# Reshaping a minibinder against a Devosia hemerythrin domain-containing protein

The target is a hemerythrin domain-containing protein from Devosia.

Target sequence: MPRPDPATVHQVALDHQALLLLCDLLESVADRLPHDLDRAECLILGRALAPMLHRIRQHEEQVLFPALLGWGAVLPDIVETIDRLRLEHQVDGCYAEDVEDMLRSYGESRPNLAPDAAGFMLRGFFESLRRHVAFERQLLVPLFELTAEGRRGERS

Starting binder: DDIEKEYKKIMDMFEKLKKKIRKQIKQGRKKLEEEEDDEEEKARTKIQIHAAKQLLKIFEDEEEEFDEEFKEEEQ

Folding the sequences together gives this model.
């Protein structure tokens, strides 16, 4: 079975970096709660979450994971690893819905959570996304180094 | 009137967020011009530029959708 297409790996790197930029914006909101909050920013960030996460999840689950499964004889436990990543996508997706609702509620001046709870929700969410990205990067970089190693085995 | 004031605040914030991202794209392009010999760093910078463009597109699409929703609600 062929290794994953380099274009697929490149798109994952793009998705990860875009998600980290969004996490930085969410952290800026959390840092300004409760007193220096911009309601319009909350509305905009709340609206941006679903499109971003759906794009990333769609590509990973429909393109990356099948390619890794087809190639997976190289890595022990690839099926279990992908199952864990799918579960993380589901959990983060549910979390994103709550974050979206909370941000909308603040943007509409009808907060559904007290500021302390909203701050904990935001931090839990963007830190979960950062851990997910870090986990995927750690797993994926060695995978592509292993596929290239046959051509580079004599360089060192 | 108060509704139109809120609309303007939201549209102004869309523009502020897009401008922040466009600045990151410009800085990335400048970095590419300065980093002639480090192919690994150039590749990393290209990824950062394309990721910022992806986020910019999401904000552009959401801005358009918000504007359409606002105009429909005024009817």
């Amino acid at each position: 079975m062929p290794r994953p297409d380099p274009a697929t790996v490149h798109q994952v790197a793009l998705d990860h970096q875009a998600l980290l930029l969004l996490c930085d914006l969410l952290e800026s909101v959390a840092d300004r709660l409760p007193h220096d909050l911009d309601r319009a920013e909350c509305l905009i960030l709340g609206r941006a979450l679903a499109p971003m996460l759906h794009r990333i999840r769609q590509h990973e689950e429909q393109v990356l994971f099948p390619a890794l499964l087809g190639w997976g004889a190289v890595l022990p436990d690839i099926v279990e690893t992908i199952d864990r990543l799918r579960l993380e996508h589901q959990v983060d997706g549910c979390y994103a819905e709550d974050v979206e609702d909370m941000l909308r509620s603040y943007g509409e001046s009808r907060p559904n959570l007290a500021p302390d709870a909203a701050g904990f929700m935001l931090r839990g969410f963007f830190e979960s996304l950062r851990r997910h990205v870090a986990f995927e990067r750690q797993l994926l970089v060695p995978l592509f180094e292993l596929t290239a190693e046959g051509r580079r085995g004599e360089r060192s | 009137d108060d509704i139109e004031k809120e609309y303007k605040k939201i549209m102004d914030m869309f523009e502020k967020l897009k401008k922040k991202i466009r600045k990151q794209i410009k800085q990335g392009r400048k970095k590419l011009e300065e980093e002639e010999d480090d192919e690994e760093e150039k590749a990393r910078t290209k990824i950062q530029i394309h990721a910022a463009k992806q986020l910019l597109k999401i904000f552009e699409d959401e801005e358009e959708e918000f504007d359409e929703e606002f105009k429909e609600e005024e009817q």

Every structure and outcome here is a computed prediction, and no binding has been measured.

## Step 1: I10M and Q24M

The binder is changed by I10M and Q24M, both in its first helix. What follows is an enhancement of predicted binding.

M10 covers the same target residues as the isoleucine it replaces: A40, L43 and I44. Q24 only grazes target L21, whereas M24 rests against it. A flexible, nonpolar methionine plausibly suits both greasy spots, though either swap could account for the gain. Both are kept, and this design becomes the current lead.

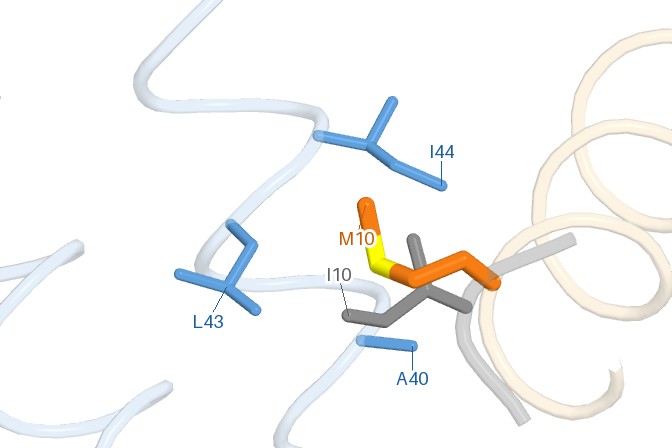
I10M beside target A40, L43 and I44, with the old side chain in gray, the new one in orange and target residues in blue. The close-ups each come from a single predicted structure, whose polar contacts are dashed; some don't hold up in repeat predictions, and the text doesn't count them.

## Step 2: F14L, E41I and R44K

If F14L, E41I and R44K are made, the binder is predicted to bind far worse than the current lead.

Binder positions 41 and 44 make no lasting contact before or after. L14 still meets target I44, but along the second helix, Q54 loses its hydrogen bond to target Q11 and F59 leaves target A48. E62 trades its salt bridge with target R47 for other contacts. Removing the bulky ring may shift how the helices sit. The swaps are dropped.

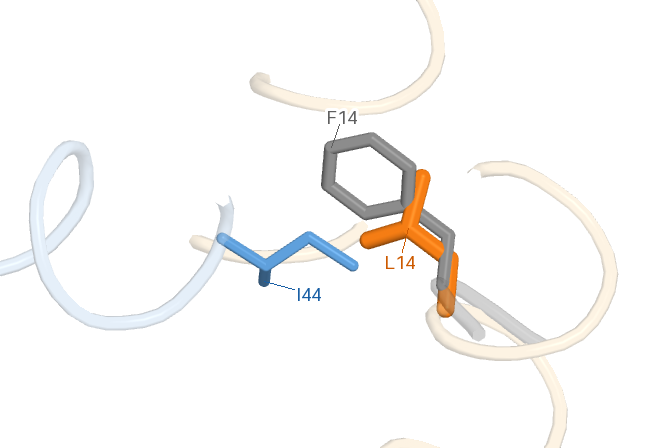
F14L next to target I44.

## Step 3: F14N, E40W and A52V

Modelling F14N, E40W and A52V suggests much poorer binding to the target.

In the current lead, F14 lies against target I44, while E40 and A52 just brush target R152 and L21, respectively. The variant cannot be placed reliably, so its contacts are unknown. A polar asparagine is probably a poor partner for isoleucine, but the other swaps may contribute. None is kept.

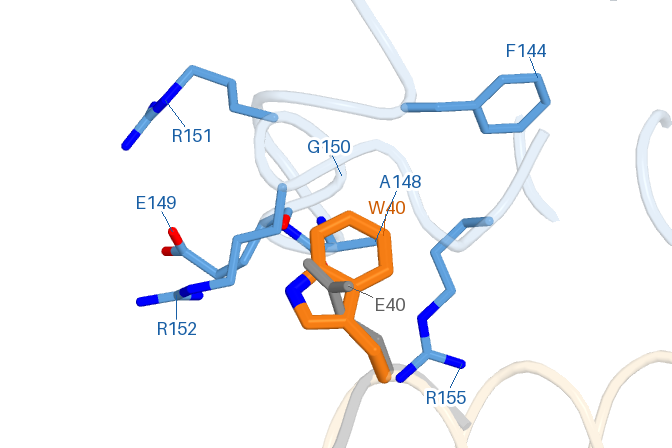
E40W laid onto the earlier design's pose, near target F144, R151, R152 and R155.

## Step 4: D38W, I47F and E69Y

The binder takes D38W in its loop, with I47F and E69Y in its second helix. Predicted binding is severely impaired.

Binder D38 has no stable partner, but I47 nestles among target H10, A13, L14 and Q17, and E69 forms a salt bridge with target R47. No trustworthy arrangement emerges for the variant. Phenylalanine may crowd its site, and tyrosine lacks the charge for the bridge. The current lead stands.

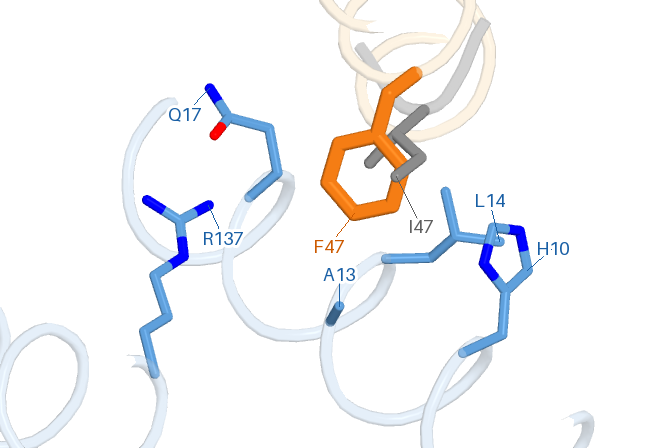
I47F among target H10, A13, L14, Q17 and R137.

## Step 5: K20D, E39G and Q54I

If K20D, E39G and Q54I are made, the binder is expected to bind the target better.

Q54, in the second helix, hydrogen-bonds to target Q11, D15 and R55. I54 instead lies against target L14, A18 and R55. Burying nonpolar surface may be worth more here than hydrogen bonds that water can also supply. Next door, binder L55 shifts from target M52 to L22.

D20 gives up the lysine's contact with target L25, and binder position 39, in the loop, stays uninvolved. The credit cannot be divided, and all three swaps join the current lead.

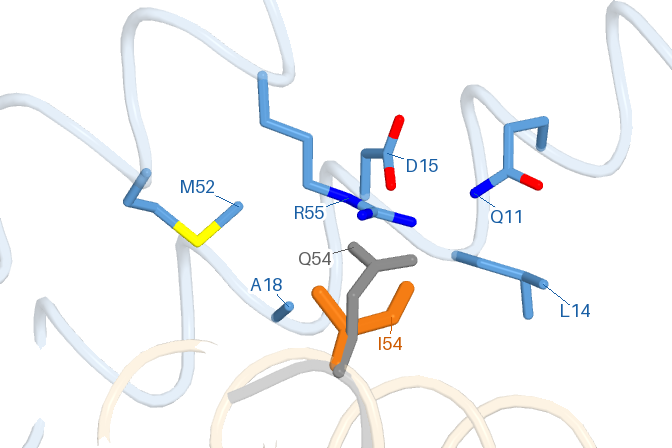
Q54I with target Q11, L14, D15, A18, M52 and R55.

## Step 6: M10R, M13I and Q48E

Evaluating M10R, M13I and Q48E gives a prediction of much poorer binding.

R10 keeps target L43 but loses A40 and I44, and I13 no longer reaches target D38. Position 48 loses its faint touch on target Q17, and binder E6 loses its salt bridge to target R39. Arginine may be unwelcome because it brings charge to a nonpolar patch beside another arginine. The swaps are discarded.

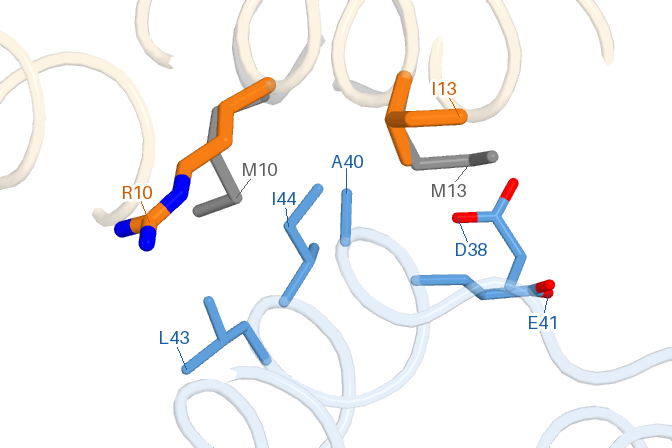
M13I and M10R facing target D38, A40, E41, L43 and I44.

## Step 7: M13Q and F59G

The binder is changed by M13Q and F59G, one in each helix. A large loss of predicted binding follows.

M13 spans target D38, A40, E41 and I44, while F59 fills a hydrophobic site lined by target L25, I44, L45 and A48. The variant's placement is too uncertain to read. Glycine would probably leave that site empty and loosen the helix, and glutamine makes position 13 more polar. Neither goes forward.

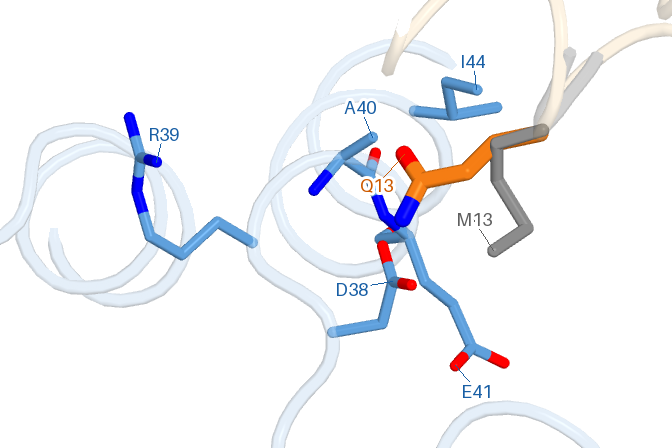
M13Q laid onto the earlier design's pose, beside target D38, R39, A40, E41 and I44.

## Step 8: A51G, I58L and E62V

With A51G, I58L and E62V in its second helix, the binder is predicted to bind about equally well.

G51 only skims target Q17 and A18, where alanine sits snugly. L58 retains target A48, P51 and M52. V62 gives up the salt bridge to target R47 but lies against R47 and A48, and binder F66 also settles against R47. Small gains may offset small losses, and this particular bridge appears replaceable. The current lead is unchanged.

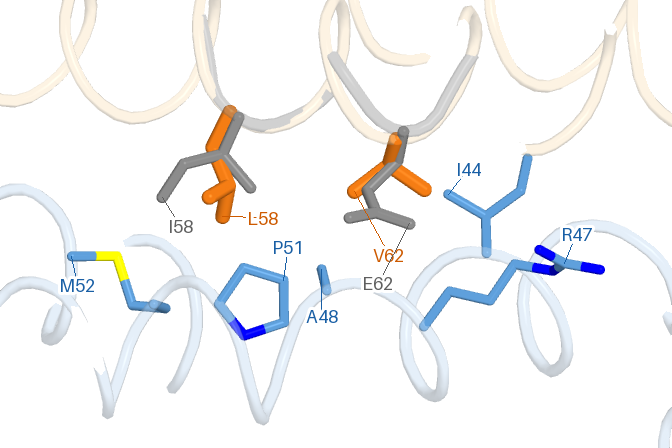
I58L and E62V with target I44, R47, A48, P51 and M52.

## Step 9: E6F, M13I and F66Y

Modelling E6F, M13I and F66Y suggests poorer binding.

F6 replaces the salt bridge to target R39 with contact across R39, A40 and L43. I13 keeps the methionine's partners, Y66 leans more fully on target R47, and binder Q48 gains a hydrogen bond to target Q17. More contact need not mean a better design: the lost charge pair may outweigh these additions. The swaps are set aside.

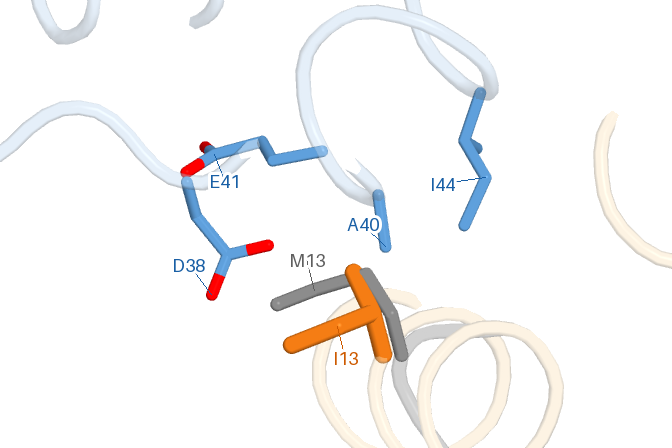
M13I against target D38, A40, E41 and I44.

## Step 10: E6R and F14A

The first helix receives E6R and F14A. The computed result is a major impairment of binding.

Neither new side chain holds on to the target, and binder M10 slips off target A40. R6 turns an attraction to target R39 into a likely repulsion, while A14 seems too short to reach target I44. Either could be costly, and both are dropped.

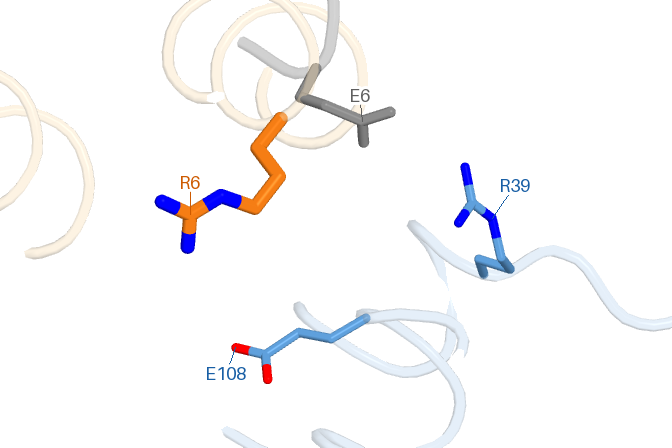
E6R near target R39 and E108.

## Step 11: Q48T, L55N and E65D

If Q48T, L55N and E65D are made, the binder is expected to bind far worse.

Q48 and E65 make only glancing contact, with target Q17 and R47 respectively, whereas L55 sits against target L21 and L22. The variant finds no dependable position on the target. Placing a polar amide against leucines is the likeliest problem, though this step does not isolate it. The current lead remains.

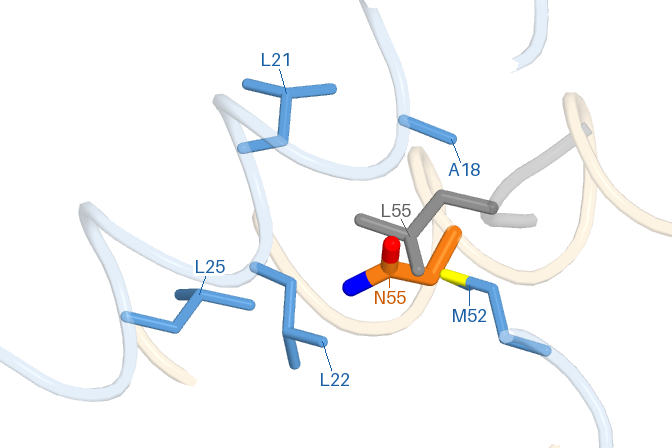
L55N among target A18, L21, L22, L25 and M52.

## Step 12: M13H and E69D

The prediction for M13H and E69D points to much poorer binding.

H13 hydrogen-bonds to target D38 and keeps A40, but loses the methionine's contact with target E41 and I44. D69 carries the same charge as glutamate, yet is one carbon shorter and no longer bridges to target R47. Reach may matter at both positions. Neither swap is retained.

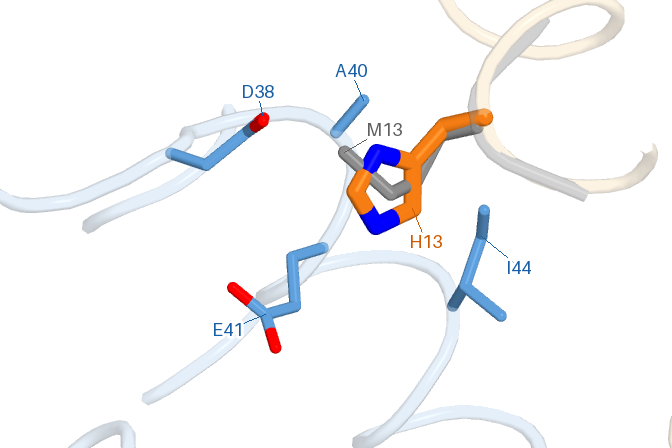
M13H beside target D38, A40, E41 and I44.

## Step 13: E40G, E62F and F66W

The second helix is changed by E40G, E62F and F66W. What follows is weaker predicted binding.

G40 and W66 lose slight contacts with target R151 and R47, respectively. F62 lies against target I44 and R47 but cannot form the glutamate's salt bridge. Binder E69 also loses its bridge to R47, although E65 gains one. The large rings may disturb the arrangement around this arginine, and glycine may weaken the helix. The swaps are rejected.

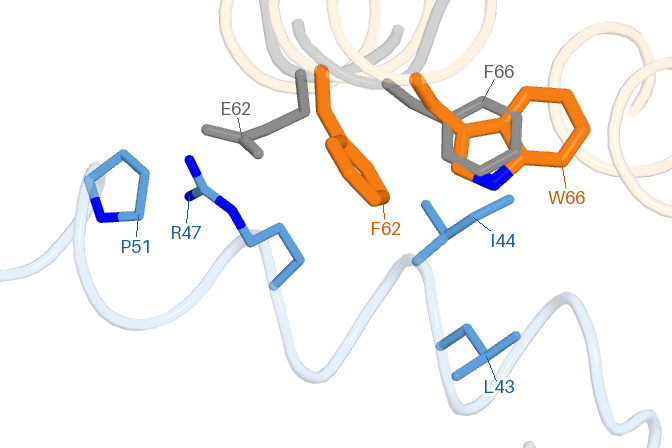
E62F and F66W with target L43, I44, R47 and P51.

## Step 14: F14L and A52L

If F14L and A52L are made, the binder is predicted to bind much worse.

L14 still touches target I44, and L52 makes fuller contact with target L21 than alanine does, so the contacts do not explain the loss. Every variant lacking F14 has fared badly, always with other swaps present, which hints that the ring supports the binder's shape. The current lead keeps F14 and A52.

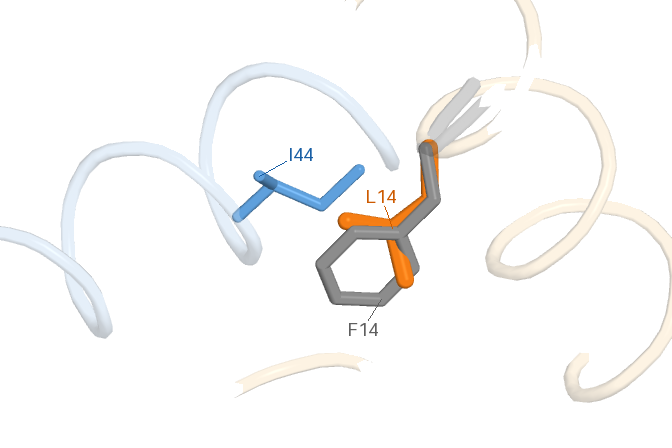
F14L alongside target I44.

## Step 15: K46Q and L55F

Modelling K46Q and L55F suggests far poorer binding.

Binder position 46 has no regular partner either way. F55 keeps target L21 and L22 and adds L25 and M52, while binder M24 regains target L21. However, binder F59 loses target L25 and A48, so the new ring may be displacing its neighbour one turn along the helix. Both swaps are left behind.

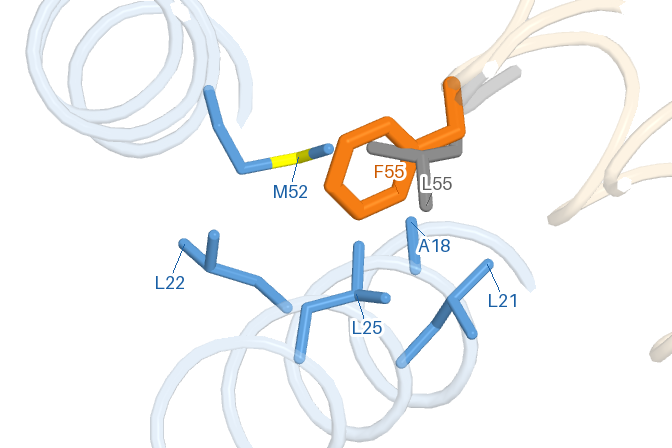
L55F among target A18, L21, L22, L25 and M52.

## Step 16: K9E and K46N

The binder is changed by K9E and K46N. There is essentially no net effect on predicted binding.

K9 sits near the like charge of target R39. E9 removes that repulsion but only grazes target R39 and A40, forming no salt bridge, and N46 remains uninvolved. Water may screen charges at this edge of the interface. The current lead stays as it is.

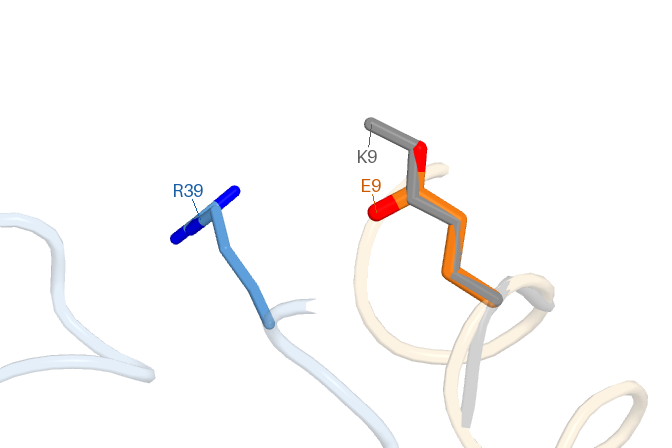
K9E near target R39.

## What this target wants from a binder

The best design comes from step 5 and carries I10M, K20D, Q24M, E39G and Q54I. It is predicted to bind far better than the starting binder, with a confidently modelled interface.

Final binder: DDIEKEYKKMMDMFEKLKKDIRKMIKQGRKKLEEEEDDGEEKARTKIQIHAAKILLKIFEDEEEEFDEEFKEEEQ

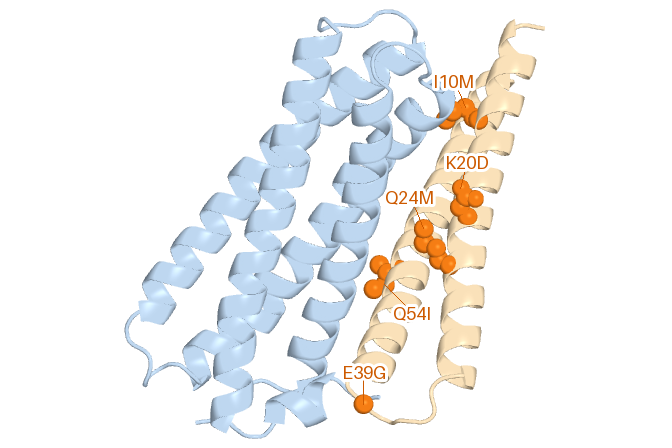
The final complex, with the target in pale blue, the binder in pale orange and side chains that differ from the start as orange spheres.

The predictions favor a nonpolar face of well-fitted side chains, although preferences at single positions are inferred from grouped swaps. On the binder's first helix, M10, M13, F14 and L17 surround target I44, with methionines favored at 10 and 13 and the aromatic ring at 14. On the second, I47, H50, A51 and I54 cover the area around target L14 and A18. Leucine suits position 55 against target L21 and L22, position 58 appears to accept isoleucine or leucine, and F59 fills the site between target L25 and A48.

At the edge, the predictions favor glutamates at binder positions 6 and 69, paired with target R39 and R47. The charges at binder positions 9 and 62 seem more negotiable.

They disfavor shrinking F14 or F59, putting polar side chains at binder positions 10, 13 or 55, and shortening or replacing E6 and E69. They also discourage adding rings for extra contact: every variant with a new aromatic side chain at binder position 6, 47, 55 or 62 is predicted to bind worse.